# A minibinder against a DUF4326 domain-containing protein

## The starting design

The starting design was an 81-residue helical minibinder set against a DUF4326 domain-containing protein from a Chthoniobacterales bacterium. All structures and binding changes here were computed, not observed in experiments.

Target: MAKPKRIKRSRARGWKLPENAIYVGRPSVWGNPYVAGSQLMNGETLSAEKAVELYEQHLRDNFSERDIGHCLRGKDLACWCELDEPCHADVLLRIANSPPR

Starting binder: SFAEEIRSRMKAAARKLPISELMDAYQEAFQRAYERYFGESEEEPEEIMSEEEIREIEREQREFMAAIRGNPEAFRRLLEQ

Structure prediction before any mutation:
């Protein structure tokens, strides 16, 4: 693969996670604890966009950009999100593959 | 079990590796266990395991991440389970 990308895990029989891919859904350490569709304390429903915003803060609270790059740079990132949805894997791809500062 | 395999791999790694290498070791341990238990699965982990099992794994991860960030008591508790 020339550029790392998001992969959606397929439910098709016989589908296997590619060797160069890292699973980043729950319950992995990279999973997003903010579940789109869940209800917030104020009664509002958490959007996928907001869940990803909260995920970025969560990620920076728990990992350095160096750690993220060391673990994930160059790897495709797999989860169950639809490829046309906002997904926490997009944050991981961006941070892991950014040039170091 | 999946959780037990992750812990076993981490206990072995922690005996041999400096703290600076434990993040990468944890990801490797998780990835290997995930591939063994869910690599060919047609179902999400959440469809196979109860939410309580999922949350127990996530609690251990948070404790382990805290230990990697310099909390030796959390690290020691994790290894003693």
């Amino acid at each position: 693969m020339a550029k790392p990308k998001r992969i959606k895990r397929s439910r098709a029989r016989g589908w296997k996670l590619p060797e160069n891919a890292i699973y980043v859904g729950r319950p992995s350490v990279w999973g997003n604890p903010y579940v789109a569709g869940s209800q917030l304390m104020n009664g509002e429903t958490l959007s996928a966009e907001k869940a990803v915003e909260l995920y970025e803060q969560h990620l920076r609270d728990n990992f350095s950009e160096r750690d993220i790059g060391h673990c994930l740079r160059g790897k495709d990132l797999a989860c169950w999100c639809e490829l046309d949805e906002p997904c926490h894997a997009d944050v991981l791809l961006r941070i892991a593959n950014s040039p170091p500062r | 079990s999946f959780a037990e395999e992750i812990r076993s791999r981490m206990k072995a790694a922690a005996r041999k590796l400096p703290i600076s290498e434990l993040m990468d070791a944890y990801q490797e341990a998780f990835q290997r266990a995930y591939e063994r238990y869910f690599g060919e699965s047609e179902e999400e982990p959440e469809e196979i395991m109860s939410e309580e099992e999922i949350r127990e794994i996530e609690r251990e991860q948070r404790e382990f991440m805290a230990a990697i960030r310099g909390n030796p008591e959390a690290f020691r508790r994790l290894l003693e389970q």

Binder helix 2 ran from target H70 and C71 past I22 and Y23 to R9. An acidic loop then met target R11 and W80, and helix 3 returned along target R26, P27 and V29. Each mutant was made from the running best, and its changes were kept only if it ranked better.

## The acidic loop and its flanking helices

E44P replaced a loop glutamate that formed a salt bridge with target R11 and leaned on W80. It was predicted to be tolerated. Proline packed against both, perhaps offsetting the lost charge pair.

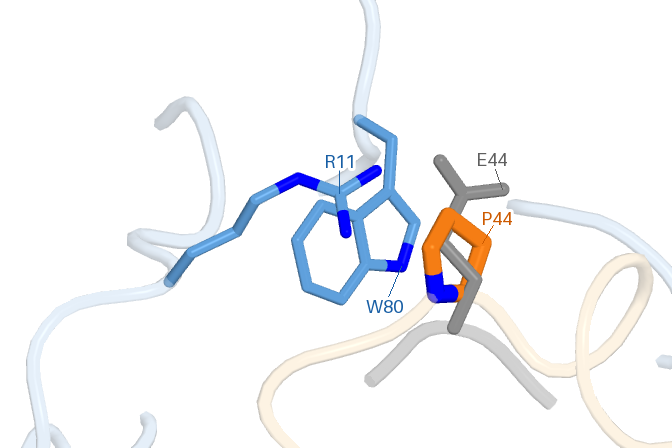
E44P beside target R11 and W80, with the old side chain gray, the new one orange and target residues blue. In every panel, a dashed line is a polar contact in that particular model; the discussion ignores those that don't recur across predictions.

F30M/Q31E/E42I changed the helix 2 ring lying on target P27 and S28, a glutamine hydrogen-bonded to the backbone of target A21 and Y23, and a loop residue whose backbone bound target R11. The mutant ranked about the same. M30 kept target S28, while E31 and I42 made little contact; new packing by binder F2 and M65 may have compensated.

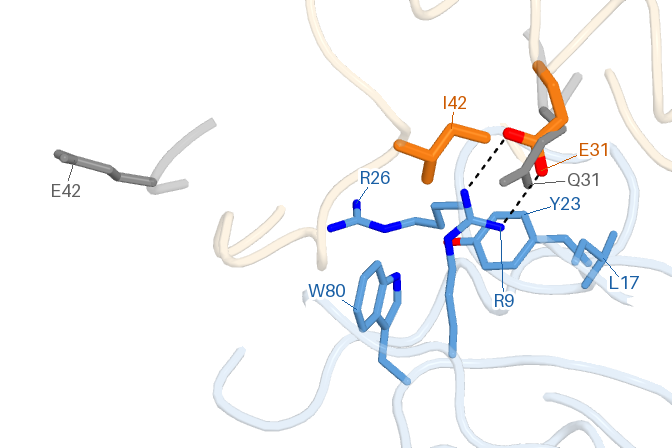
E42I and Q31E near target R9, Y23 and W80, with the old binder laid onto the new pose.

In F38W/P45F/E51D/Q61Y, the old F38 backbone bound target R9, P45 and Q61 met target P27, and E51 paired with target R26. Computed binding went down sharply. The binder could not be placed reliably, so crowding by the larger aromatic side chains is only a guess.

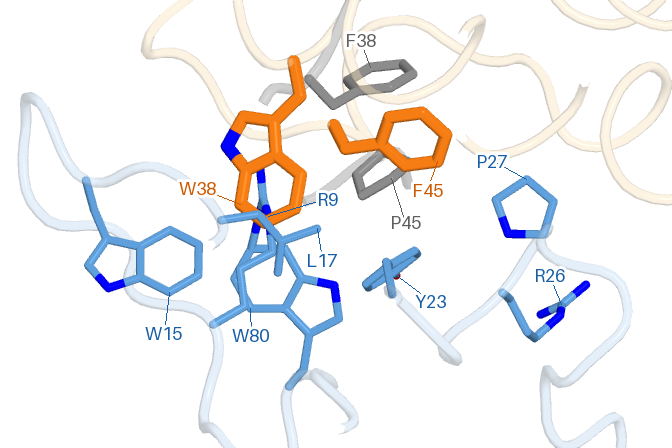
P45F and F38W among target R9, W15, R26 and P27.

Q61N shortened a helix 3 amide that hydrogen-bonded to the target P27 backbone and touched V29. The ranking held steady. Asparagine made both contacts, so its shorter reach apparently sufficed.

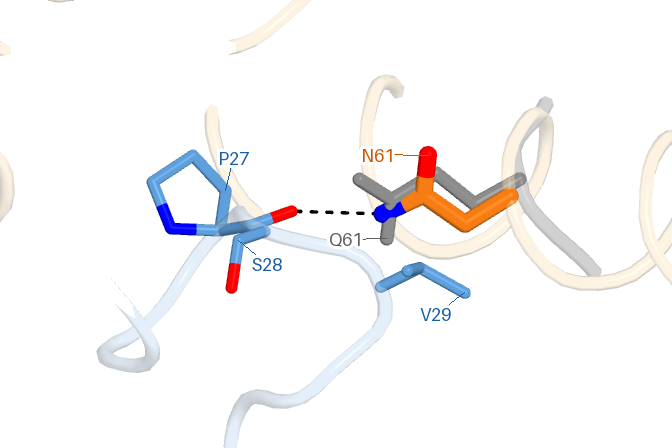
Q61N beside target P27, S28 and V29.

E42G removed the side chain from a loop position hydrogen-bonded to target R11. Computed binding was essentially unchanged. The bond survived, presumably because it needed only the binder's backbone.

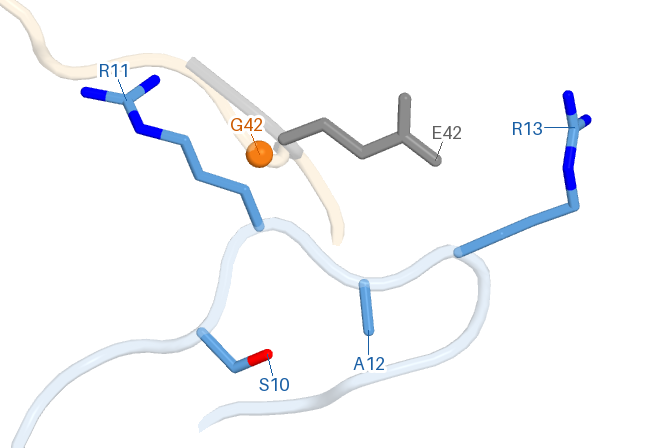
E42G beside target S10, R11, A12 and R13.

## Helices 2 and 3 around target P27 and V29

E47Q/I57P/E58D/M65L altered the salt bridges from E47 and E58 to target R11 and R26, and the packing of I57 and M65 against target P27 and V29. It ranked worse. L65 also reached target N62 and F63, but the other three positions disengaged. Lost charge pairs and a proline inside helix 3 were plausible causes.

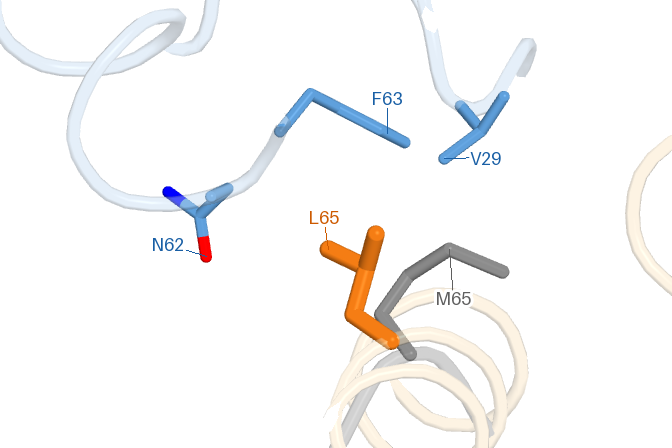
M65L with target V29, N62 and F63.

Before D24P/Q27H/E40D/E51Q, D24 touched target H70, Q27 hydrogen-bonded to target W30 and the C71 backbone, and E40 and E51 paired with target K16 and R26. The combination was predicted to be tolerated. Histidine reproduced the glutamine's bonds and P24 still met target H70. Both salt bridges disappeared, suggesting that neither was essential here.

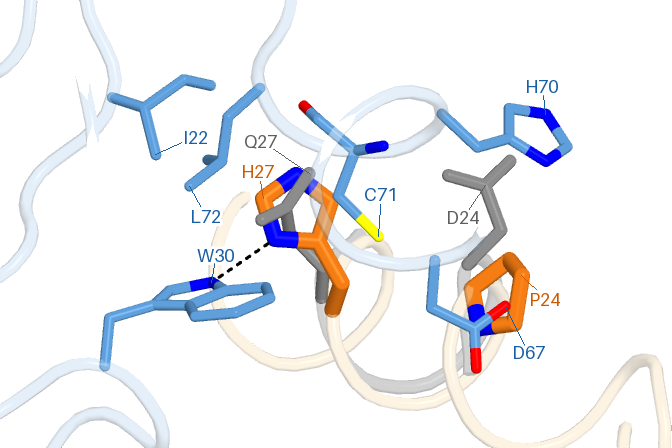
Q27H and D24P near target I22, W30, H70 and C71.

F30H/S41E/M65F/R69Q involved the ring on target P27 and S28, a serine whose backbone bound target R9, the methionine on target V29, and an arginine grazing target N62. It was far inferior by the score. No dependable complex emerged; polar histidine may have suited the proline surface poorly, but its effect was not isolated.

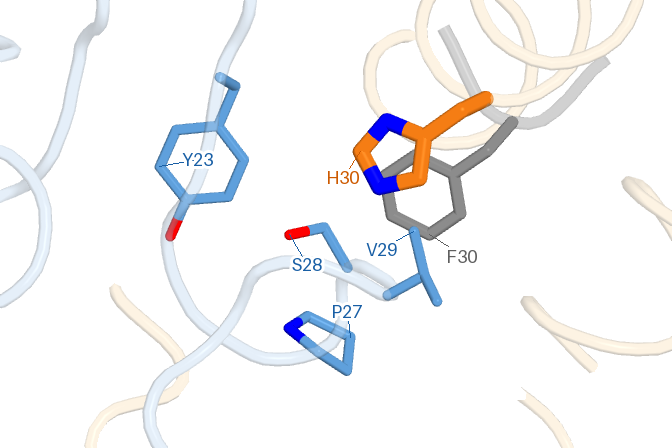
F30H beside target Y23, P27, S28 and V29.

## The loop at target R11 and neighbouring helix contacts

E42G/E43L/E44P replaced three consecutive glutamates: E42 and E44 bound target R11, while E43 only brushed R11 and W80. This mutant ranked better and became the running best. P44 rested on both target residues, G42 and L43 hardly engaged, and binder E35 gained a salt bridge to target R9. Since E42G and E44P were each neutral alone, the gain probably came from L43 or from the changes jointly reshaping the loop.

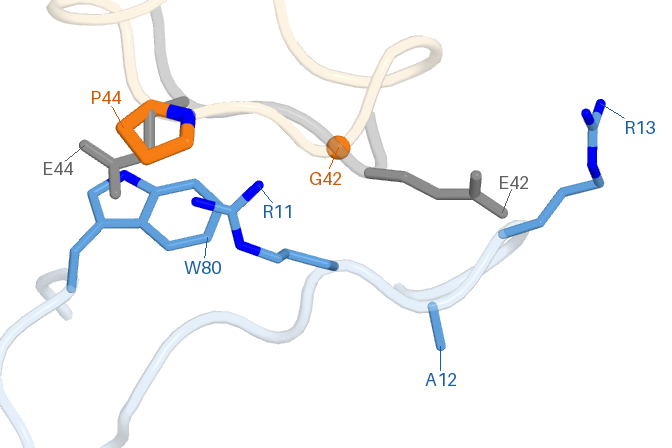
E42G and E44P near target R11, R13 and W80.

F30W/E47G/I54V/R69T changed the ring against target Y23, P27 and S28, the isoleucine against target R26, and the E47 and R69 salt bridges to target R11 and D67. It was predicted to be severely damaging. The binding mode became uncertain, leaving tryptophan's bulk and the lost charges as possible explanations.

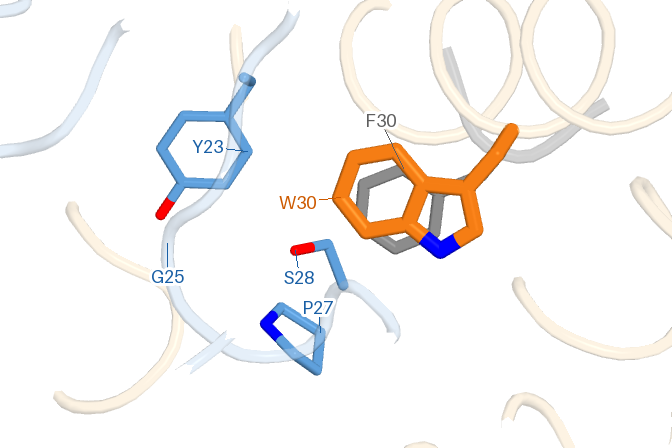
F30W beside target Y23, G25, P27 and S28.

Q61S trimmed the glutamine that bonded to the target P27 backbone and touched S28 and V29. Computed binding stayed about level. Serine retained only the V29 contact, so the hydrogen bond seemed dispensable.

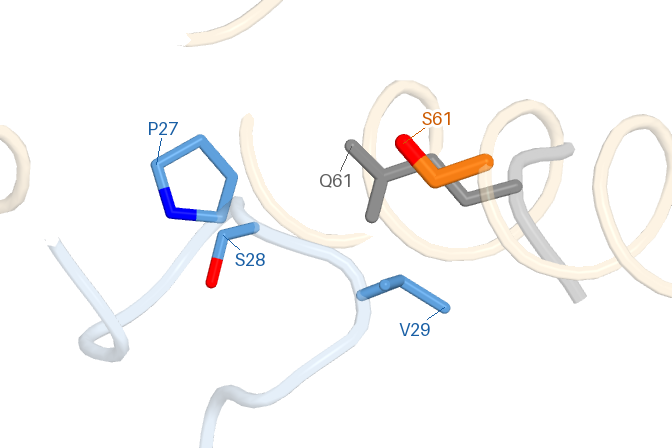
Q61S with target P27, S28 and V29.

M23L/Q27R/E35D/E47Y replaced residues that respectively touched target C71, hydrogen-bonded to W30, and paired with R9 and R11. The mutant ranked far worse, and its contacts could not be trusted. Arginine may have been too long for a site that accepted glutamine and histidine, though the other changes could equally have been responsible.

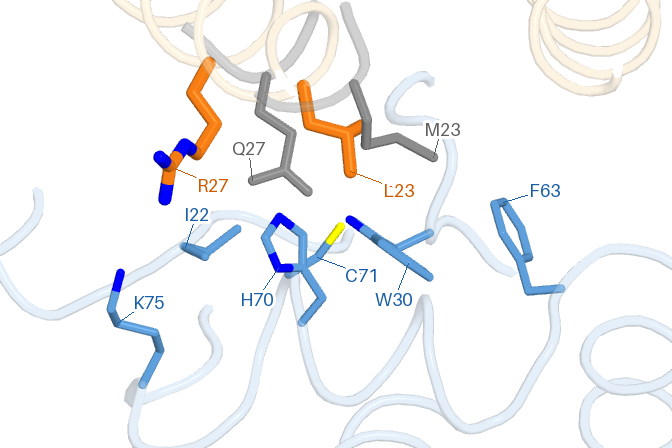
Q27R and M23L near target W30, F63 and C71, with the mutant laid onto the earlier design's pose.

## Helix 3, the target F63 patch and the loop

G42E/P44E/M65F restored two loop glutamates where G42 had skimmed and P44 had pressed against target R11 and W80, and replaced the methionine on target V29. Computed binding went down. The glutamates regained their bonds to target R11 and F65 added target F63, but binder E35 lost its salt bridge. L43 without its glycine and proline neighbours thus seemed insufficient, although F65 complicated the comparison.

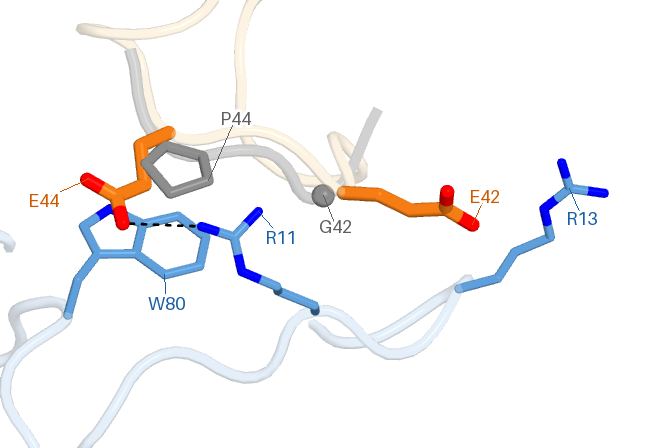
P44E and G42E beside target R11, R13 and W80.

I19V/E56K/Q61N/M65F changed two residues without lasting target contacts, the glutamine at the target P27 backbone, and the methionine on target V29. It was superior by the score, and all four changes were carried forward. N61 kept the hydrogen bond, while F65 spread across target V29, W30, F63, D67 and C71. Fuller coverage of this largely hydrophobic patch was a likely reason, though F65 had also appeared in poorer mutants.

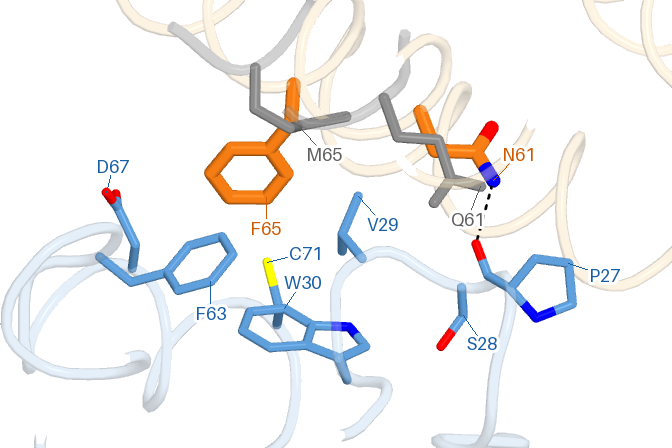
M65F and Q61N among target P27, V29, W30, F63 and C71.

E60M replaced a helix 3 glutamate that had no stable partner on the target. It was predicted to be advantageous and joined the running best. Methionine found no partner either. Helix 2 contacts shifted, with Q31 gaining target L17 and D24 losing a bond to target H70, but these did not clearly explain the result.

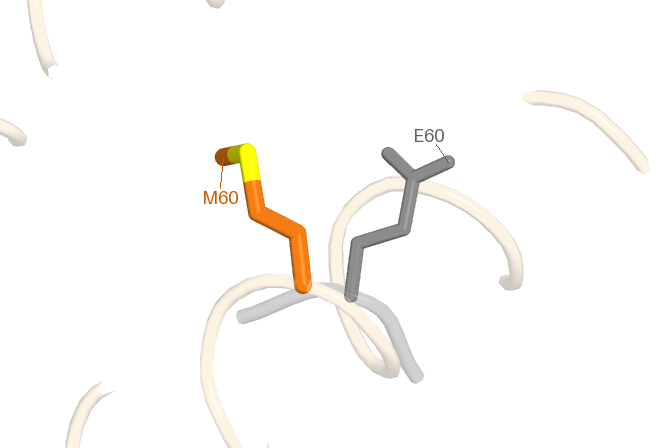
E60M, with no target residue close enough to be drawn.

In L43K/P44S/F65M/E80D, L43 had brushed and P44 had packed against target R11 and W80, F65 had covered target V29 and F63, and binder E80 had no persistent contact. The mutant ranked worse. S44 lost target R11 and M65 lost target F63, consistent with a role for either ring.

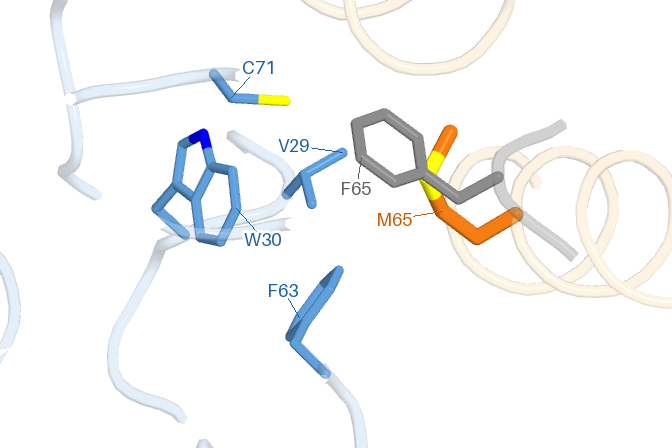
F65M beside target V29, W30, F63 and C71.

G42M/P45V/E47I/E51K changed the lightly engaged glycine, the proline on target R26 and P27, and the glutamates paired with target R11 and R26. Computed binding fell steeply. M42 added little, V45 kept only target P27, and both salt bridges vanished. Losing negative charge beside these arginines while adding a lysine probably contributed.

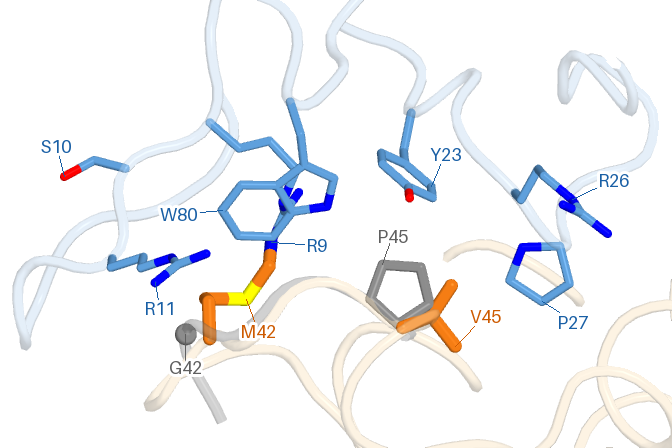
P45V and G42M near target R11, R26, P27 and W80.

## The whole interface

The best design was the E60M mutant, which carried I19V/E42G/E43L/E44P/E56K/E60M/Q61N/M65F and ranked far better than the start.

Final binder: SFAEEIRSRMKAAARKLPVSELMDAYQEAFQRAYERYFGESGLPPEEIMSEEEIRKIERMNREFFAAIRGNPEAFRRLLEQ

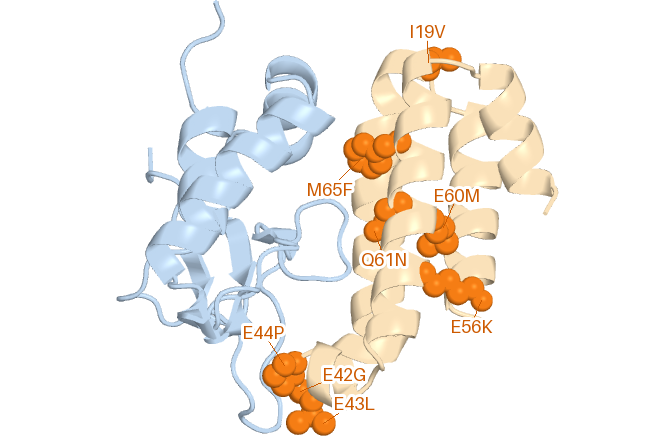
The final complex, with the target pale blue, the binder pale orange and side chains that differ from the start as orange spheres.

The predictions favored a nonpolar centre bordered by charge pairs. Binder F30, Y34, P45, I54 and I57 surrounded target P27, and F65 covered target V29 and F63. Acidic E35, E47 and E58 met target R9, R11 and R26, respectively, while binder R69 paired with target D67. Binder position 27 suited a hydrogen-bonding glutamine or histidine facing target W30. The binder loop did best with glycine, leucine and proline together at 42 to 44, and methionine was preferred to glutamate at 60 for unclear reasons. Position 61 accepted glutamine, asparagine or serine, and the E51 salt bridge appeared optional.

The predictions disfavored binders that lost E47 or P45, or that had histidine or tryptophan at 30, arginine at 27, lysine at 51, proline at 57 or tyrosine at 61. Each of those changes came with others, so they mark risks rather than isolated causes.